Substitutions in a nanobody modelled against a Streptomyces anti-sigma factor antagonist

The target was an anti-sigma factor antagonist from Streptomyces.

Target sequence: MSTDLDHVEPLRTALREACTAPGAPARVVVDLSRLDLCDSAGLNALLHARSLCESNGRTLTLADPAAQVHRLLCITGADQVFDLTVSGAPDGPPGTGS

Starting nanobody (VHH) sequence, numbered sequentially along the chain: QVQLVESGGGSVQAGGSLRLSCAASGVTSNILSMGWFRQAPGKQREFVAAIGTKSGRPYYADSVKGRFTITRDNAKNTMYLQMDSLKPEDTAVYYCNAFSLYDDYYSYKYWGQGTQVTVSS

In silico complex, binder last:
Amino acid sequence: MSTDLDHVEPLRTALREACTAPGAPARVVVDLSRLDLCDSAGLNALLHARSLCESNGRTLTLADPAAQVHRLLCITGADQVFDLTVSGAPDGPPGTGS
Amino acid sequence: QVQLVESGGGSVQAGGSLRLSCAASGVTSNILSMGWFRQAPGKQREFVAAIGTKSGRPYYADSVKGRFTITRDNAKNTMYLQMDSLKPEDTAVYYCNAFSLYDDYYSYKYWGQGTQVTVSS
């Protein structure tokens, strides 16, 4: 079970670095495949990164969220505000079923 | 601020049906999803169903998939949960919730007061 707030600082740091790196591309792609859990603090970190990218003239794309993270995005409706990519969906589309 | 008002709870025998309603008022333009959670005595609150306000896409917990249907009337900011094939295990206080996004980076959950659903065997 996640204790959520304590686990979020590495995510916040990585996102800030990705969005503000010198020479970062106009489309910043963040690989979420290694993020196993995401609570409301983690979701807020992702939303803040999206805003930070936009304020720097960039866009944020979230790639390959693990099942728990994708579930959070769908439950909250945040999937409607992120550019999400899934490189594989072997047994059905993401966001169907629980 | 957002206010959520639930209705439609009650008592029913196993195999029966109930329809819950949740009306949202206030600053509703920032709501990304509306949904239902439930809490049985002595248990933690658990997710039941949610629906995206722009996409209309529903999402269900495994325990209710195929039995419950969530829908939304966009014009009235009202969400419904049709609960069919009810089981005693569905007995709980059902809470409407809304998830809102402010200033593009602050999110907040709003909760209703809850409505009791009791399913007797």

All structures and changes in binding described here were computed, and none was measured.

Introduced into the starting binder, the first parent, G52T+Y59T+F99S gave a lower predicted affinity. In the parent, binder G52 in CDR2 had only grazed target Q80, while Y59, also in CDR2, lay against target R71, C74 and I75, and F99 in CDR3 against target L43 and T76. The mutant could not be placed reliably on the target. Exchanging aromatic rings for small hydroxyl-bearing side chains plausibly removed useful packing, but the effects of the three substitutions could not be separated.

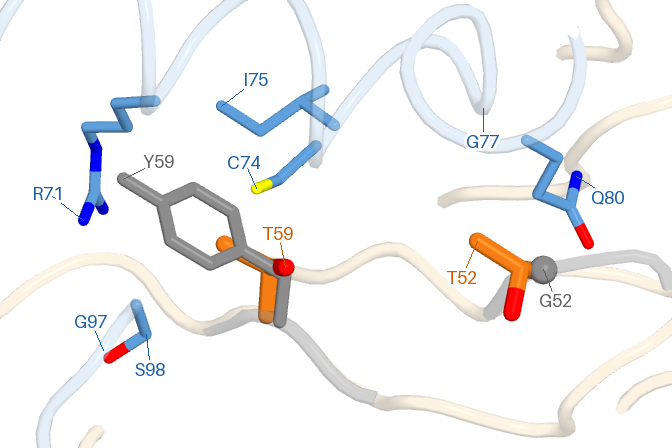
Y59T and G52T near target R71, C74, I75 and Q80, with old side chains in gray, new ones in orange and target residues in blue. Each close-up shows one of several predicted models, with close polar atoms joined by dashes; only those that persist from model to model count as bonds in the text.

In the R57T+F99N+S107T mutant, the binder's predicted hold on the target was about unchanged. CDR2 lost the salt bridge from R57 to target D79. In CDR3, N99 still touched target T76 but no longer L43, while T107 kept the hydrogen bonds of serine to target N44 and also reached L43. The added methyl group may have covered some of the surface that the phenylalanine vacated. The parent was retained.

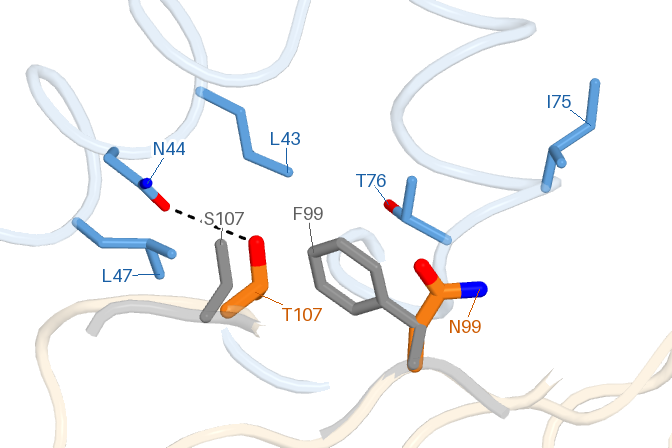
S107T and F99N with target L43, N44, L47 and T76.

Binding was next computed for S33T+G52Y+P58N, and the result was a large loss relative to the parent. Binder S33 in CDR1 had rested against target T76 and hydrogen-bonded to the backbone of I75 and T76, whereas binder P58 made no lasting contact. No dependable binding mode emerged. A branched residue at the closely fitted position 33, or a ring in place of glycine, may have crowded the interface.

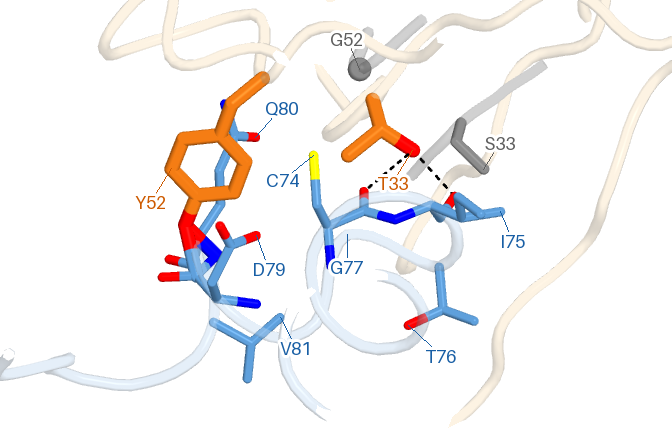
S33T and G52Y beside the target segment from C74 to V81.

Relative to the parent, G52S+Y59F+Y105I greatly weakened the predicted association. The substitutions gave binder position 52 a small polar side chain, removed the hydroxyl of Y59, and replaced Y105, a CDR3 ring lying against target L47 and H48, with a branched aliphatic group. The modelled complex was too uncertain to show which change mattered.

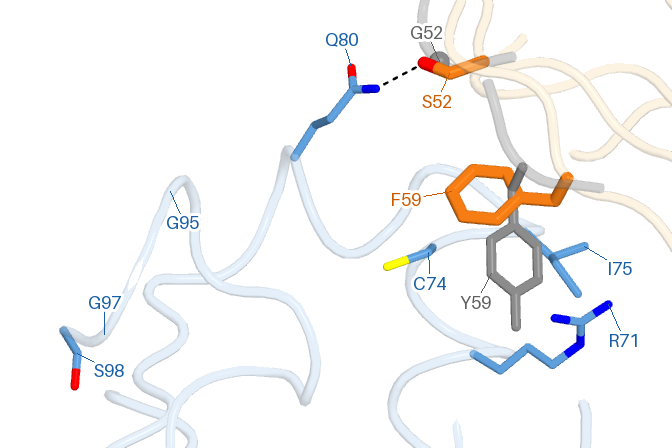
Y59F and G52S with target R71, C74, I75 and Q80.

On its own, T53N gave a severely compromised predicted affinity and no well-defined complex. Binder T53 in CDR2 had hydrogen-bonded to target Q80 through its backbone, which asparagine could in principle also do, so the contacts did not explain the loss. One possibility is that the branched threonine side chain helped to set the shape of the loop.

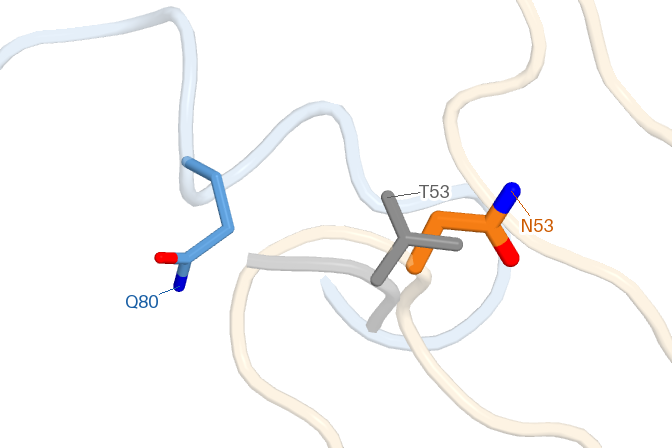
T53N next to target Q80.

In the T53V+K54P+F99D mutant, the predicted hold on the target was much weaker, and the binder's position was unresolved. Binder T53 and K54 had both made backbone hydrogen bonds to target Q80, against which K54 also rested. Proline restricts the backbone and lacks an amide hydrogen, and aspartate at position 99 would bring a charge to the largely nonpolar surface of target L43 and T76. Either could have contributed, as could the loss of T53.

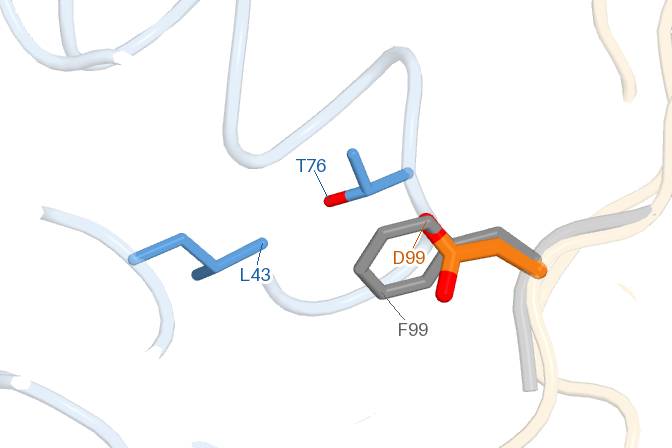
F99D, laid onto the parent's pose, with target L43 and T76.

For S33G+Y105W+S107P, the computed result was a large loss in binding relative to the parent. Glycine removed the binder hydroxyl that had engaged the backbone of target I75 and T76, tryptophan enlarged the ring facing target L47 and H48, and proline replaced a serine bonded to target N44 through both backbone and side chain. No credible arrangement was obtained, leaving the loss of these polar anchors as a plausible but untested cause.

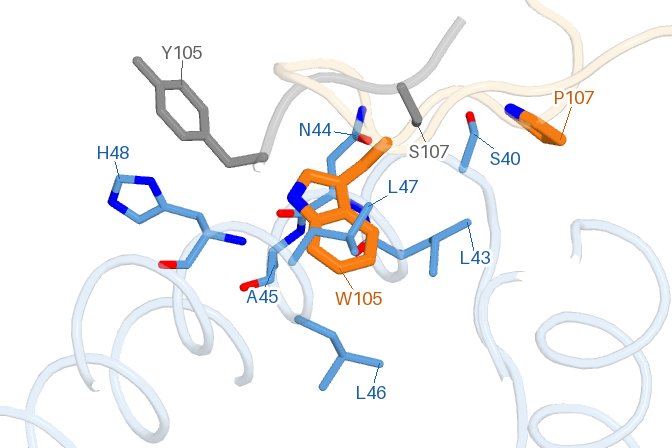
Y105W and S107P, laid onto the parent's pose, with target L43, N44, L47 and H48.

Relative to the parent, L32S+Y59F+Y105V weakened the predicted association. Binder L32 in CDR1 had lain against target G77 and V81, with a backbone hydrogen bond to Q80; serine kept only the G77 contact and bonded to the backbone of T76 instead. Binder F59 touched target R71 and C74 but not I75, and V105 merely brushed target N44 and L47. Binder Y106 gained a backbone hydrogen bond to target N44, but the S107 side chain lost its bond to that residue, and binder T53 lost its bond to target Q80. Reduced nonpolar coverage across the loops was a likely reason for the decline.

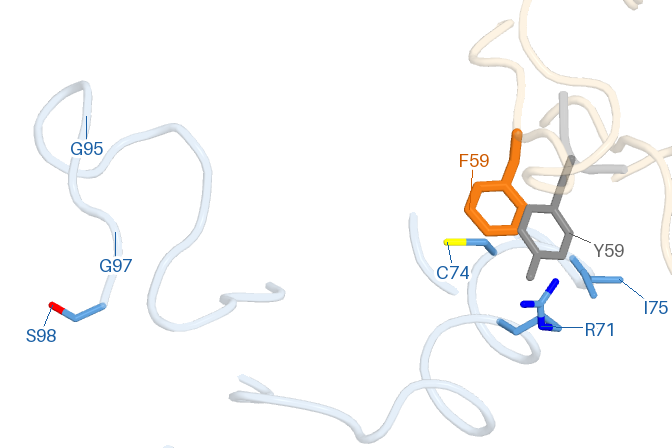
Y59F with target R71, C74 and I75.

Introduced into CDR3, D103E lowered the predicted affinity. Neither aspartate nor glutamate made a persistent contact with the target, but nearby binder Y105 lost its packing against target L47. The longer side chain may therefore have acted indirectly, through the conformation of the loop.

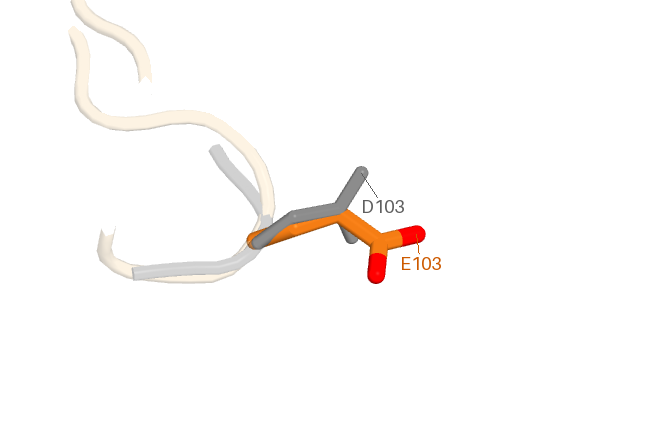
D103E, with no target residue close enough to be drawn.

In the T53E+P58V+Y59N mutant, the predicted hold on the target was far weaker, and no consistent placement was found. These CDR2 substitutions put a charge at position 53, removed a proline constraint and took away the ring covering target R71, C74 and I75. The result agreed with the sensitivity of binder T53 seen earlier, though it could not be assigned to that position alone.

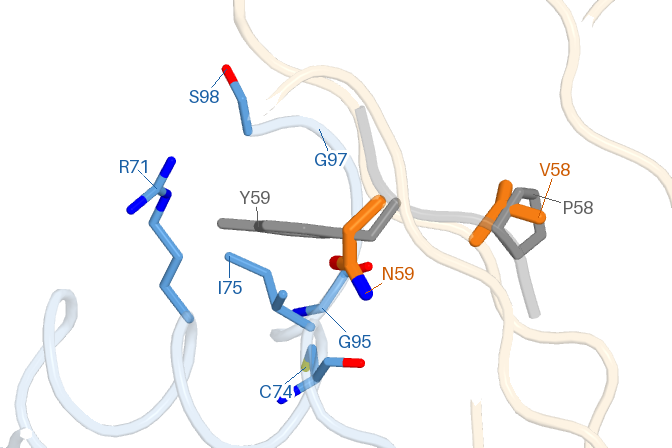
Y59N and P58V, laid onto the parent's pose, with target R71, C74 and I75.

Binding was then computed for G52Q+F99Y+Y105S, and the result was a gain over the parent. Where glycine had scarcely met the target, binder Q52 hydrogen-bonded to target D79 and the backbone of C74, and lay against G77 and Q80. Binder Y99 preserved the packing against target L43 and T76, and S105 exchanged the tyrosine's contacts with target L47 and H48 for a hydrogen bond to S51. Elsewhere, binder Y60 and D104 gained backbone hydrogen bonds to target R71 and R50, respectively, and binder Y106 met target N44, while binder T53 and S55 lost contacts with target Q80.

Glutamine's flexible stem and terminal amide may suit this polar site better than the threonine, serine or tyrosine tried earlier, although no substitution at position 52 was examined alone. This triple mutant became the parent.

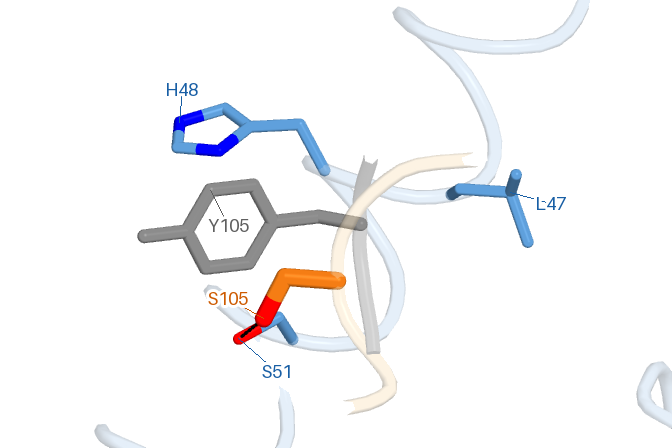
Y105S with target L47, H48 and S51.

Relative to the new parent, Y99M greatly weakened the predicted association. Binder Y99 had covered target L43 and T76, and with methionine no trustworthy complex was obtained. Nonpolar character alone was apparently insufficient. A ring could not be called essential, however, because asparagine had been tolerated here in the earlier background, alongside R57T and S107T.

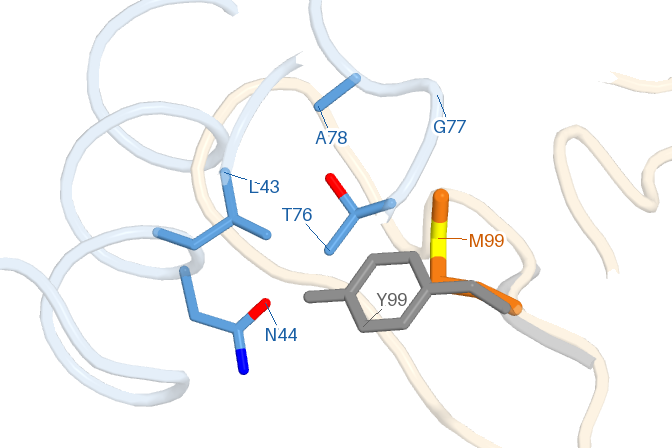
Y99M, laid onto the parent's pose, with target L43, N44 and T76.

Introduced into CDR3, S107L improved the predicted affinity. Leucine gave up the serine side chain's hydrogen bond to target N44, kept the backbone one, and settled against target L43 and T76. Binder A50 regained contact with target I75, and binder D104 formed a salt bridge with target R50, though it also came near the like-charged E54. Binder S33 lost its bond to the backbone of target T76. Covering nonpolar surface was probably worth more than the lost hydroxyl, in keeping with the earlier reach of T107 toward target L43. S107L was carried forward into the parent.

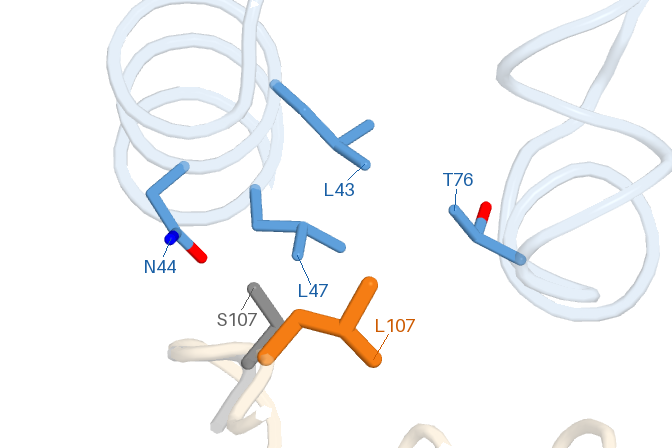
S107L with target L43, N44, L47 and T76.

In the Q52G+Y99D+S105Y mutant, the predicted hold on the target was much weaker, with no settled binding mode. Two substitutions restored starting residues, removing the contacts of binder Q52 with target C74, G77, D79 and Q80, and returning a ring to position 105, where serine by now touched the target only lightly. The third placed a carboxylate where binder Y99 had met target T76. Both mutants containing D99 thus fared poorly, but each carried other changes.

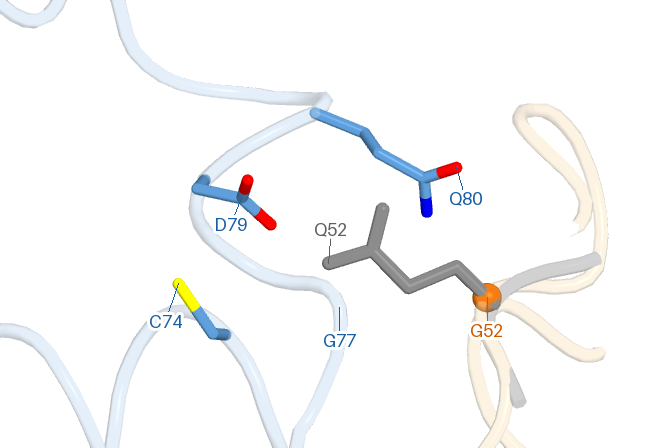
Q52G, laid onto the parent's pose, with target C74, G77, D79 and Q80.

For A50D in CDR2, the computed result was a loss in binding relative to the parent. Aspartate touched target I75 just as alanine had, while binder S33 regained its hydrogen bond to the backbone of target T76 but lost its packing there. The likely cost was that of stripping water from a carboxylate beside an isoleucine, which offers no compensating charge.

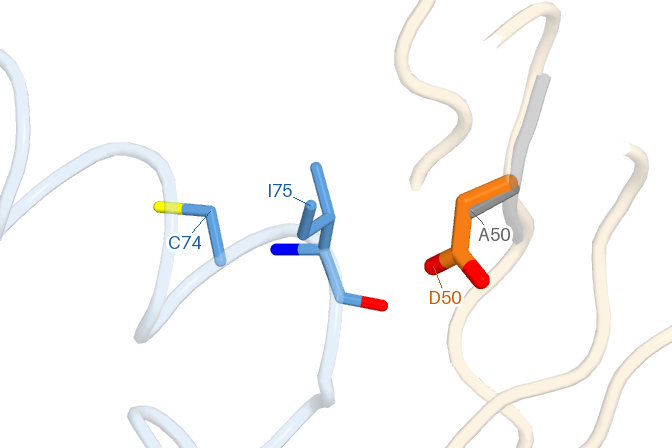
A50D with target C74 and I75.

Relative to the parent, L32F weakened the predicted association. Phenylalanine retained the contact with target V81 but lost both the packing against G77 and the backbone hydrogen bond to Q80. Binder D104 also moved away from target R50 and E54, giving up its salt bridge. The rigid ring apparently fitted this site less well than leucine and may have shifted the binder.

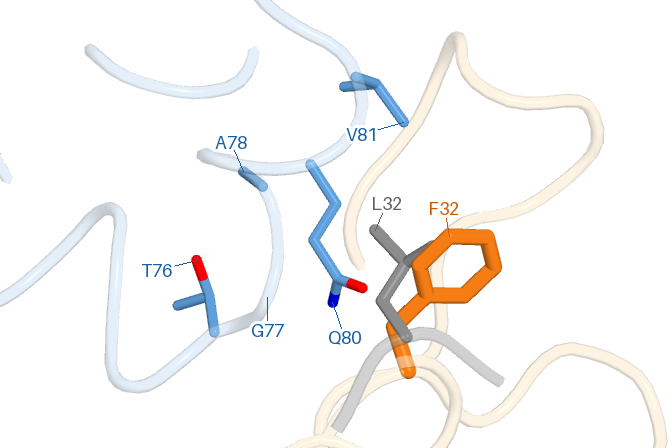
L32F with target G77, Q80 and V81.

Introduced into CDR3, Y106E left the predicted affinity essentially conserved. Tyrosine had rested against target N44, whereas glutamate only skimmed N44, L47 and H48. New backbone hydrogen bonds, from binder D104 to target S51 and from binder S105 to target H48, may have offset the lost packing. The substitution was not adopted.

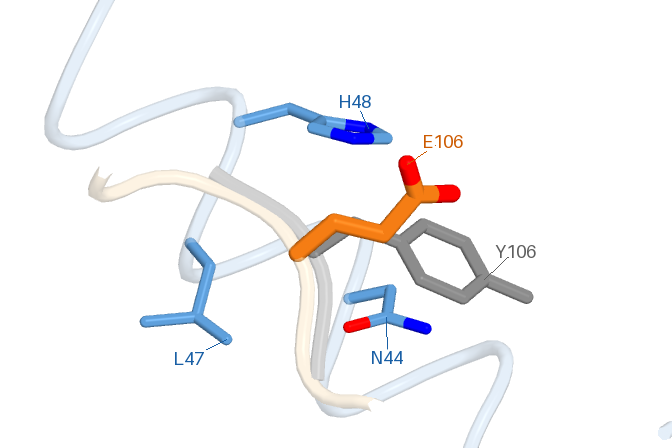
Y106E with target N44, L47 and H48.

In the Y59R mutant, the predicted hold on the target was weaker. Arginine touched target C74 as tyrosine had, so the contacts offered no clear explanation. Every mutant that replaced binder Y59 lost predicted binding, although only this one isolated the position.

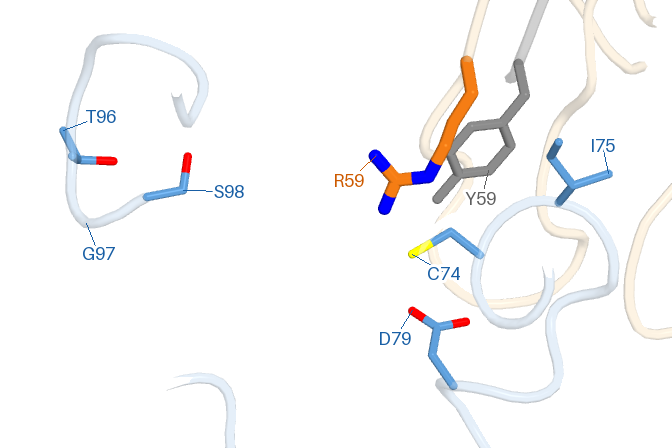
Y59R with target C74, I75 and D79.

The best design overall was G52Q+F99Y+Y105S+S107L. It was predicted to bind far better than the starting nanobody, although its modelled interface was only moderately certain.

Final binder sequence: QVQLVESGGGSVQAGGSLRLSCAASGVTSNILSMGWFRQAPGKQREFVAAIQTKSGRPYYADSVKGRFTITRDNAKNTMYLQMDSLKPEDTAVYYCNAYSLYDDSYLYKYWGQGTQVTVSS

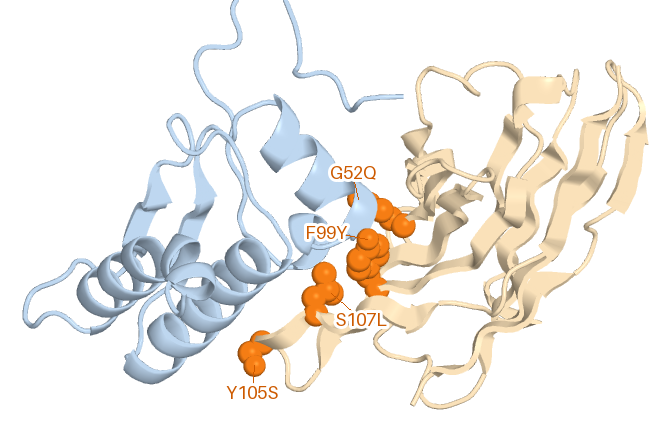
The final complex, with the target in pale blue, the binder in pale orange and side chains differing from the start as orange spheres.

Overall, the predictions favored a binder spanning two mainly helical stretches of the target. Along target R71 to V81, they favored leucine at binder position 32 against G77 and V81, serine at 33 bonded to the backbone of I75, and nonpolar F47 and A50 against I75. Tyrosine was preferred at binder position 59 beside target C74, and glutamine at 52, reaching target D79 and the C74 backbone, was part of an improved combination. Along target L43 to E54, the clearest preference was for leucine at binder position 107, covering L43 and the adjacent T76 while its backbone bonded to N44. Binder Y99 against target T76, L101 against target L47 and V81, and the acidic D104 paired with target R50 completed this side, where binder position 106 accepted either tyrosine or glutamate.

The predictions disfavored a charge at binder position 50, phenylalanine at 32, arginine at 59, methionine at 99 and, less directly, aspartate at 99. They also favored leaving binder T53 and D103 alone, even though neither made a steady contact with the target in the final model.